# Side-chain swaps in a helical minibinder against LptE

The target was LptE from Alteromonadaceae, a lipoprotein that helps assemble lipopolysaccharide in the bacterial outer membrane.

Target sequence: MTLKTFSYGFLILSISLLSACGFAPRGSYLLDDKLTQIYVSSSDEFSPLVREVKRQLTQNNVAVFEFPQGDVPTLHLSGENISKRTLSLFENGQVAEYELSYQVGGYLQIAEEGNYPISVQLHRDFQDNPLAALAKQRERELLYDELRTMAADQIMRQLATVSW

Starting binder, 90 residues: SLEEILRTLRRMQREAERQIKIKKKKMKKAIRKLIKRRNMPNGPDNIREIKRLLKIFNKLKGEILMLLPILDILKTAAAMVSIMIAKANQ

Folding the sequences together gives this model.
């Protein structure tokens, strides 16, 4: 084997390792070419949901405005609806397990084209423990933040279905 | 003691939450003023006021963004200490 053969082998192996590292565009969405600017309207601009949606828009080359402007498309995100459904009980009748549900709605408003609805609903099972209430409360909060991040992905996917 | 540590963490958490709420209110006021100013003629006084309001807005935004991870750390630390108290009481 010559030195050139080793060099080609190393180069091919290096390229294969880059592909094998699972390089996929994170949060890549096929947004309409006319969607170059956006304003995101919400009740809490600092929520993990809103922050992740704005981050994904920026990563997909959409300029996110800090303020509403006349003709700029506006994504309106309504309030979150969080609910629980009992799945099981401890022997003393206290709830042992919940199904946590996260819901958010809204619409993309495009001047002279109309409103395009956005709706996301996500579910997750949660194990409760009454003897560690503060810790379980924190765990629920972190779980809802994870659901908000997943909801942002779903919102972006629904935005990708819009064309005008 | 662990109970005193927890009480201090919860007090710090409440103070951070209070500061974030105050700063959010101030940001909303700055946004309302900015919207009004953008609908006014672009004289030198108006342009100067818009720049002043943008500085206030950006400062408040940065302060809130700095407080948010601090609040997350305080909440997580309080949860950890609560577990330690529960184990000590077994």

The site on LptE had two patches. One presented the loop aromatics Phe46 and Phe67 among the acidic Asp44, Glu45 and Glu66. The other was a helical stretch carrying Leu134, Ala135, Arg138 and Glu141. Binder helices 1 and 2 both met the aromatic patch, and helix 2 ran on across the helical one.

All structures and binding outcomes here were computed, and none was checked by experiment. Each design was made by swapping binder residues in the best sequence so far, the reference, and was then compared with it.

## M27V and S82A

Binder Met27, on helix 1, rested on target Phe46, and binder Ser82, on helix 2, lay against target Leu134. This variant was predicted to bind better and became the reference. Both new residues kept those partners, although binder Leu68 eased off target Phe46. Alanine may have suited a leucine neighbour better than a hydroxyl did, but neither swap was tested alone.

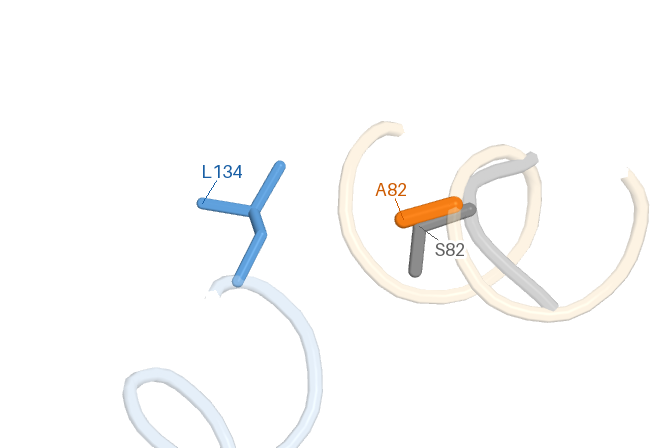
S82A beside target Leu134, with the old binder laid onto the new pose, the old side chain gray, the new one orange and the target blue. These views use one predicted model apiece and draw its polar contacts as dashes; the text follows the consensus of the predictions, so the two can differ.

## V27F, I73R and I83R

Binder Val27, Ile73 and Ile83 touched target Phe46, Ile15 and Ala135, respectively. Predicted binding held about steady, and the reference stayed. Phe27 reached target Glu45 as well as Phe46, Arg83 remained on target Ala135, and Arg73 found no lasting partner. Binder Ile31 also lost target Phe67, so gains and losses may have cancelled.

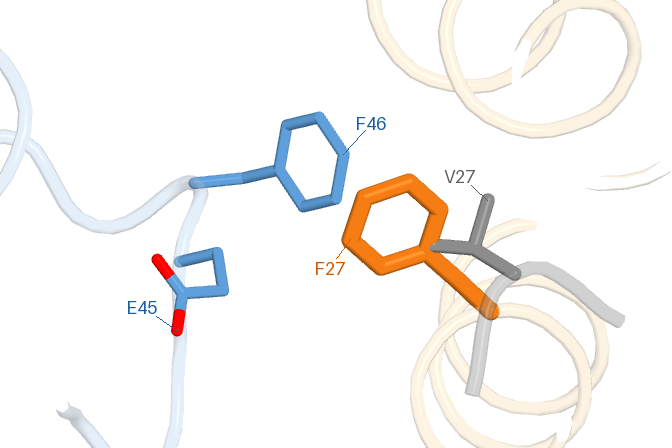
V27F with target Glu45 and Phe46.

## L34I

Binder Leu34, on helix 1, leaned on target Phe67. Predicted affinity rose, and the swap was carried forward. Ile34 met the same ring, so the contacts alone did not explain the gain; its different branching may simply have fitted better.

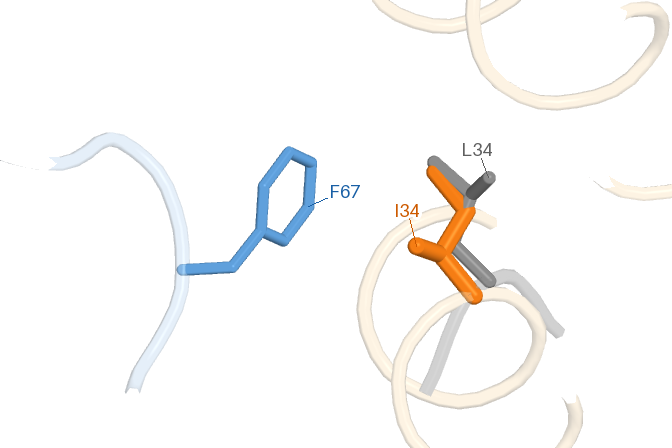
L34I beside target Phe67.

## F57H

Binder Phe57, on helix 2, lay against target Glu66 and Phe67. F57H left a far weaker predicted binder and was dropped. The variant could not be placed reliably on LptE. The smaller, more polar imidazole was probably a poor substitute for a phenyl ring against the target's aromatic loop.

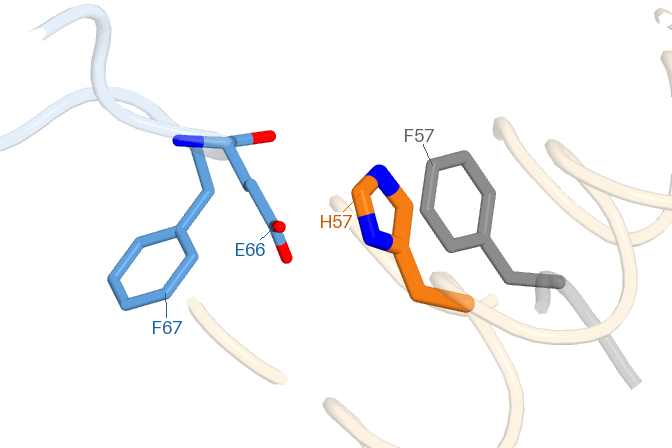
F57H with target Glu66 and Phe67.

## L65F, L68Y and A86V

On binder helix 2, Leu65 touched target Phe46, Leu68 grazed target Phe46 and Arg51, and Ala86 just reached target Ala132. Together the swaps seemed to hurt predicted binding badly and were not kept.

Both new aromatics met target Arg51, Phe65 retained target Phe46, and Val86 brushed target Leu131. Elsewhere, binder Arg10 left target Leu134, and binder Asp72 came near the like-charged target Asp145. The larger rings may have won local contacts by shifting the binder unfavorably.

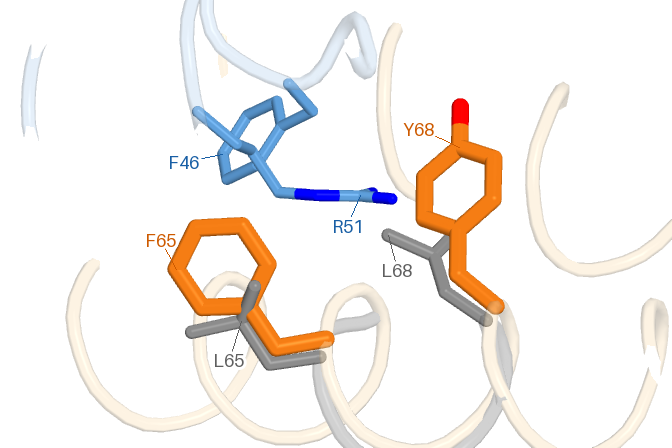
L65F and L68Y with target Phe46 and Arg51, the old binder laid onto the new pose.

## R38L, T76W and A79M

Binder Arg38 skimmed target Phe67 and Gln69. On helix 2, Thr76 hydrogen-bonded to target Arg138, and Ala79 sat against target Ala135 and Arg138. The variant was predicted to bind far worse and was set aside.

Leu38 only brushed target Phe67. Trp76 lay on target Arg138 without the hydrogen bond, and Met79 met target Gln137 and Arg138. Binder Ile83 gained target Leu134 as binder Arg10 lost it, and binder Asp72 lost both its salt bridge and its backbone hydrogen bond to target Arg138. Added bulk had plausibly disrupted the polar network around that arginine.

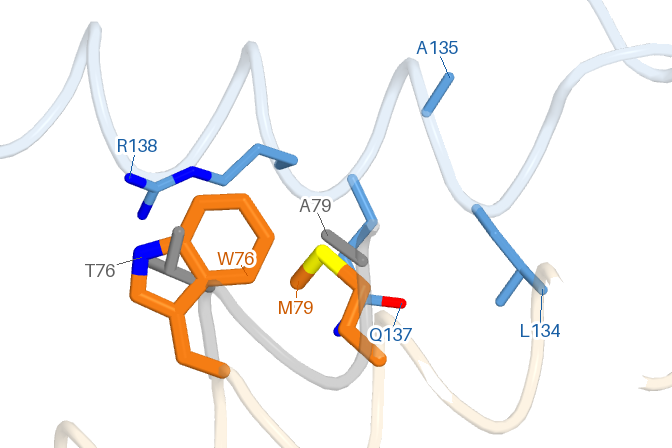
A79M and T76W with target Leu134, Ala135, Gln137 and Arg138.

## K28L, I34V and R38V

On binder helix 1, Lys28 hydrogen-bonded to the backbone of target Ser43, Ile34 rested on target Phe67, and Arg38 grazed target Phe67 and Gln69. Computed binding worsened sharply, and the reference stood. No dependable pose emerged. Removing a hydrogen-bond donor while trimming the cover over the target ring could have been responsible.

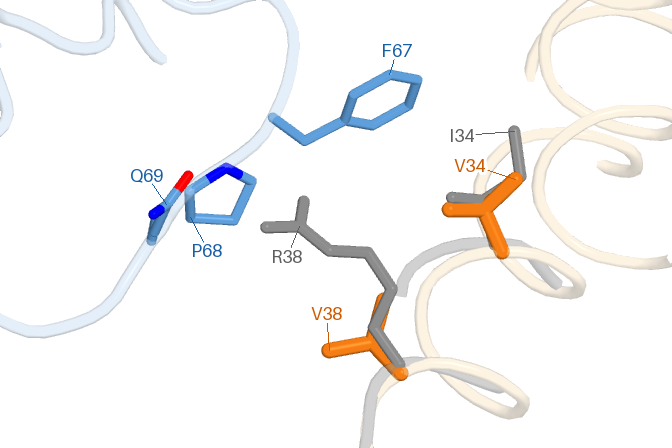
R38V and I34V laid onto the earlier pose, with target Phe67, Pro68 and Gln69.

## I34K, F57N and A82L

Binder Ile34 and Phe57 shared target Phe67, with Phe57 also touching target Glu66, while binder Ala82 faced target Leu134. Predicted affinity fell steeply, and the swaps were discarded. The binder's placement was uncertain. Making two partners of the target ring polar was a likely cause, in line with F57H, though the larger Leu82 may have contributed.

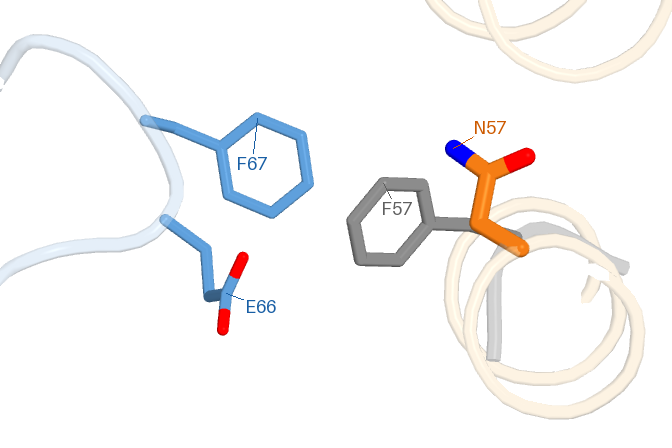
F57N laid onto the earlier pose, with target Glu66 and Phe67.

## I64M

Binder Ile64, on helix 2, sat against target Phe46. I64M gave a much weaker binder in the prediction and was not retained. There was no trustworthy complex to inspect. Since methionine is also hydrophobic, shape probably mattered: a long, flexible chain had replaced a compact, branched one.

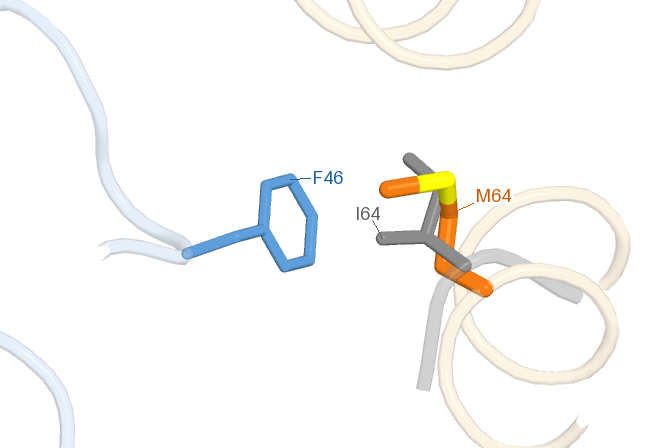
I64M beside target Phe46, overlaid on the earlier pose.

## K75E

Binder Lys75, on helix 2, formed a salt bridge with target Glu141 and lay along target Arg138 despite their like charges. The swap appeared to hurt modelled binding severely and was dropped. No clear pose resulted. Glutamate might have paired with the arginine, but trading attraction to target Glu141 for repulsion presumably cost more.

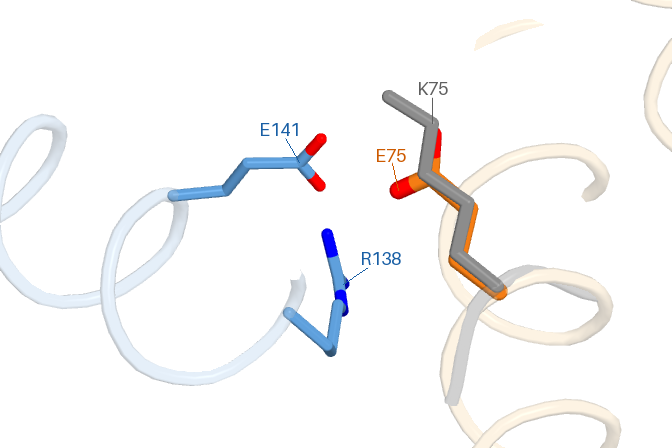
K75E with target Arg138 and Glu141, overlaid on the earlier pose.

## R10Q, L68V and I83T

Binder Arg10 touched target Leu134, binder Leu68 skimmed target Phe46 and Arg51, and binder Ile83 covered target Ala135. This design was expected to bind far worse, so the reference remained. Without a reliable pose, the cause stayed open. All three side chains became shorter, which may have thinned the packing on both patches.

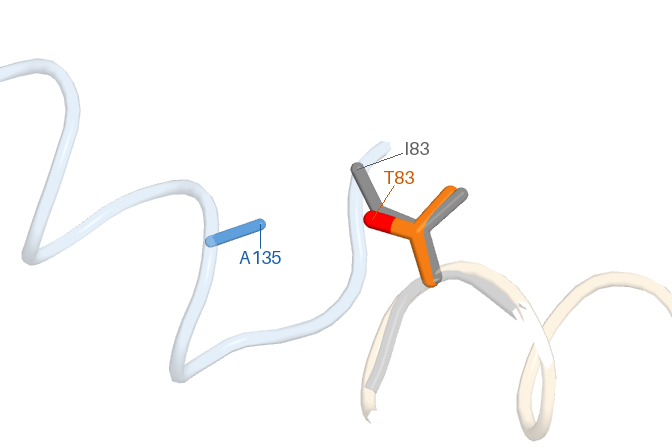
I83T beside target Ala135, laid onto the earlier pose.

## R38K, A82S and I83T

Binder Arg38 lay at the fringe of target Phe67 and Gln69, while binder Ala82 and Ile83 met target Leu134 and Ala135. Predicted binding worsened greatly, and nothing was kept. The complex could not be modelled with confidence. Two hydroxyls facing a nonpolar surface may have been costly, although the starting binder had docked with Ser82.

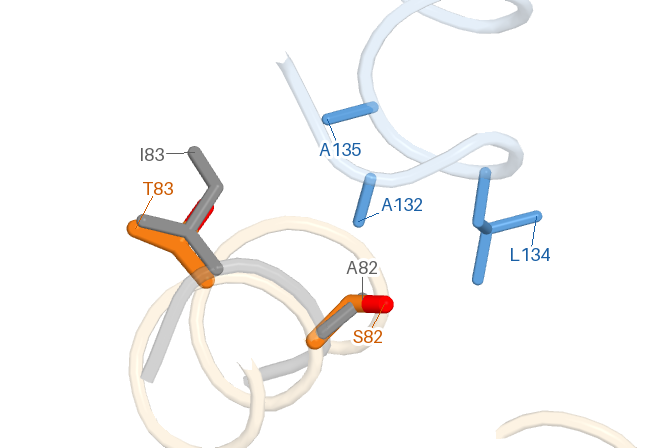
I83T and A82S laid onto the earlier pose, with target Ala132, Leu134 and Ala135.

## D72W

Binder Asp72, on helix 2, held target Arg138 through a salt bridge and a backbone hydrogen bond. Computed affinity fell far below that of the reference, which stayed. No convincing pose was found. Tryptophan could not supply the negative charge, and its bulk may also have crowded the site.

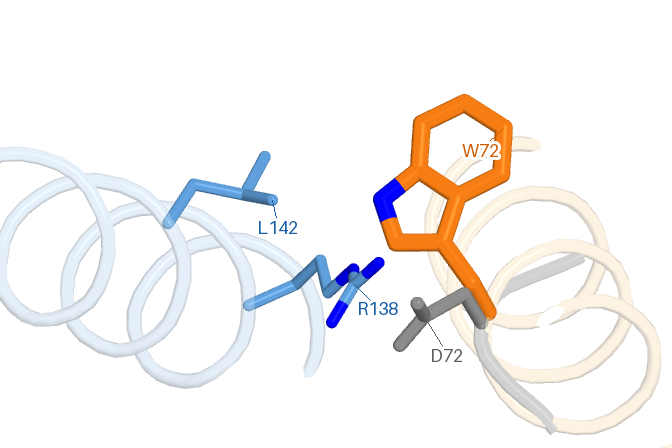
D72W with target Arg138 and Leu142, overlaid on the earlier pose.

## K24Q

Binder Lys24, on helix 1, paired with target Asp44 and lay against target Phe46. K24Q left the binder far weaker by prediction and was rejected. Its position on LptE was unresolved. Glutamine is polar but neutral, so loss of the salt bridge was the simplest reading.

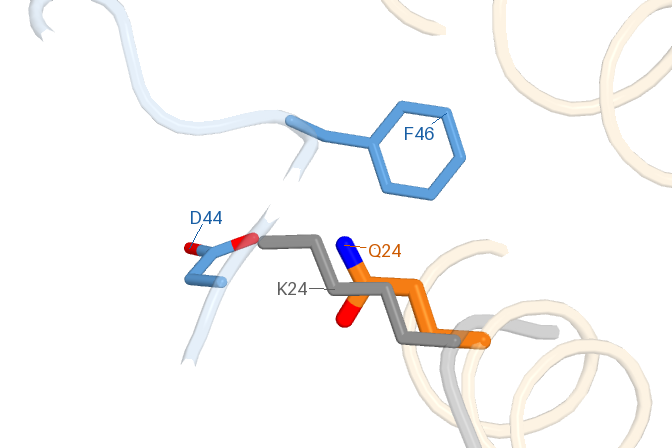
K24Q laid onto the earlier pose, with target Asp44 and Phe46.

## A78D

Binder Ala78, on helix 2, made only glancing contact with target Leu134. The swap seemed to do heavy damage to predicted binding and was not carried on. No reliable pose showed why. A carboxylate beside leucine may have had to shed water without gaining a partner.

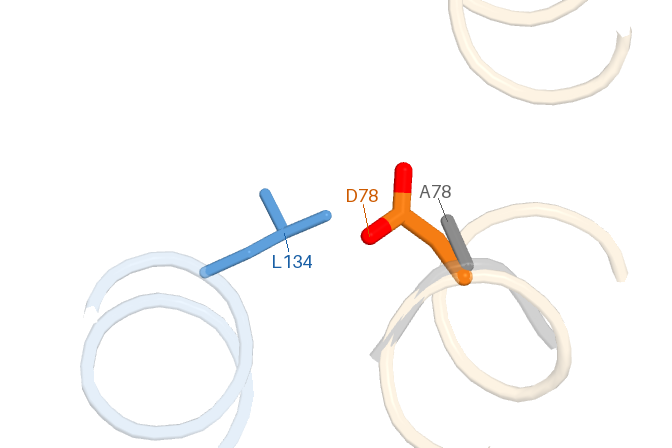
A78D beside target Leu134, overlaid on the earlier pose.

## K24A, D72K and I83R

Binder Lys24 and Asp72 formed salt bridges with target Asp44 and Arg138, respectively, and binder Ile83 touched target Ala135. The variant was modelled as binding far worse and was discarded. It had no well-defined placement. The two removed bridges were the likelier cause, since single swaps at both positions had been damaging, whereas I83R had appeared in a neutral design.

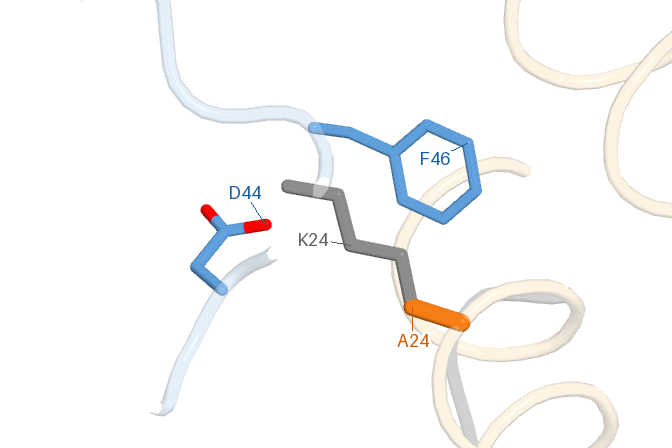
K24A laid onto the earlier pose, with target Asp44 and Phe46.

## R10L, V27H and I31K

On binder helix 1, Arg10, Val27 and Ile31 rested on target Leu134, Phe46 and Phe67, respectively. Predicted binding improved greatly, and this design became the reference.

Leu10 only grazed target Leu134, and His27 kept target Phe46. Lys31 still lay on target Phe67 but also packed against target Tyr39 and Glu45. It made a salt bridge with that glutamate and hydrogen bonds to the tyrosine and the backbone of target Glu66. Lysine's methylenes apparently preserved the packing while its amine reached polar groups that isoleucine could not use. That made I31K the likeliest contributor, though no design isolated it.

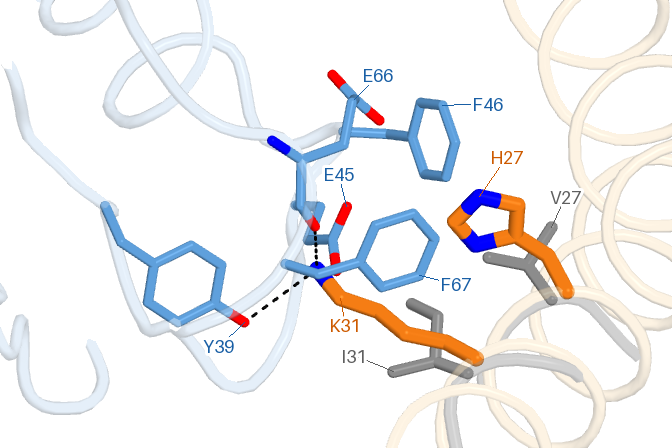
I31K and V27H with target Tyr39, Glu45, Phe46, Glu66 and Phe67, the old binder laid onto the new pose.

## I64V and T76D

Binder Ile64 touched target Phe46, and binder Thr76 hydrogen-bonded to target Arg138. Predicted affinity stayed about level, and the reference was retained. Val64 kept the ring contact, and Asp76 formed a salt bridge with the arginine. Valine's isoleucine-like branching and aspartate's small polar side chain may each have sufficed, although opposing effects could also have cancelled.

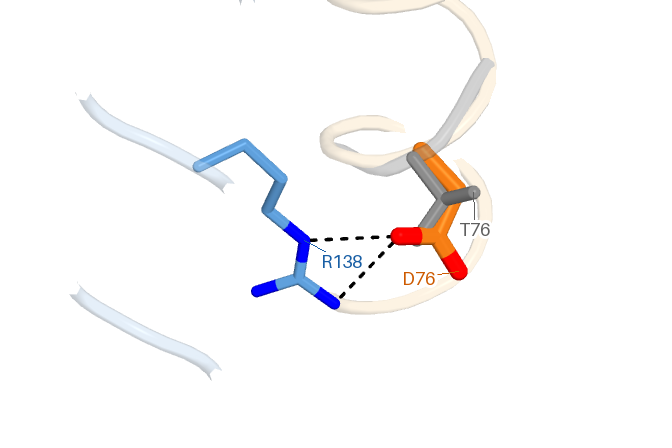
T76D beside target Arg138.

## What the predictions favored against LptE

The best design came from the R10L, V27H and I31K swaps and also carried L34I and S82A, with histidine superseding the earlier M27V. It was predicted to bind far better than the start, with a confidently modelled interface.

Final binder: SLEEILRTLLRMQREAERQIKIKKKKHKKAKRKIIKRRNMPNGPDNIREIKRLLKIFNKLKGEILMLLPILDILKTAAAMVAIMIAKANQ

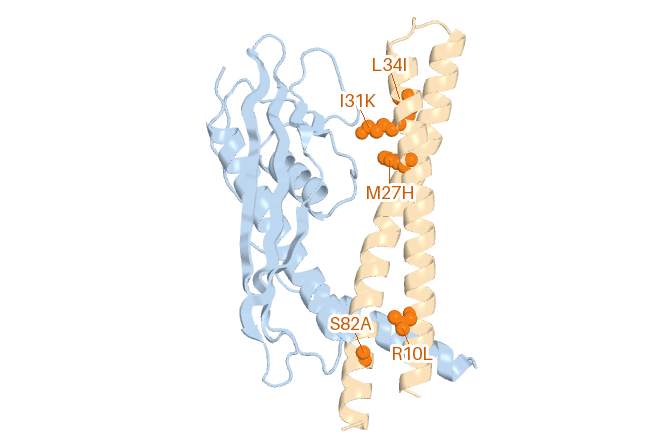
The whole final complex, with the target pale blue, the binder pale orange and side chains that differ from the start as orange spheres.

At the aromatic patch, the predictions favored close packing bordered by lysines. Binder Ile34, Leu54 and Phe57 covered target Phe67, while binder Leu65 and a compact, branched residue at 64 met target Phe46. Binder position 27 touched that ring with quite varied side chains. Binder Lys24, Lys31 and Lys61 each lay on one of the rings and paired with target Asp44, Glu45 and Glu66, respectively.

At the helical patch, they favored binder Asp72 and a small polar residue at 76 for target Arg138, and binder Lys75 for target Glu141. Binder alanines at 78, 79 and 82, together with Ile83, offered a nonpolar face to target Leu134 and Ala135.

The predictions argued against removing the salt bridges at binder positions 24, 72 and 75, making 57 polar, or placing methionine at 64 or aspartate at 78. Less directly, because those swaps came in groups, they also disfavored added bulk at 65, 68, 76 and 79, where new contacts came with the loss of existing ones.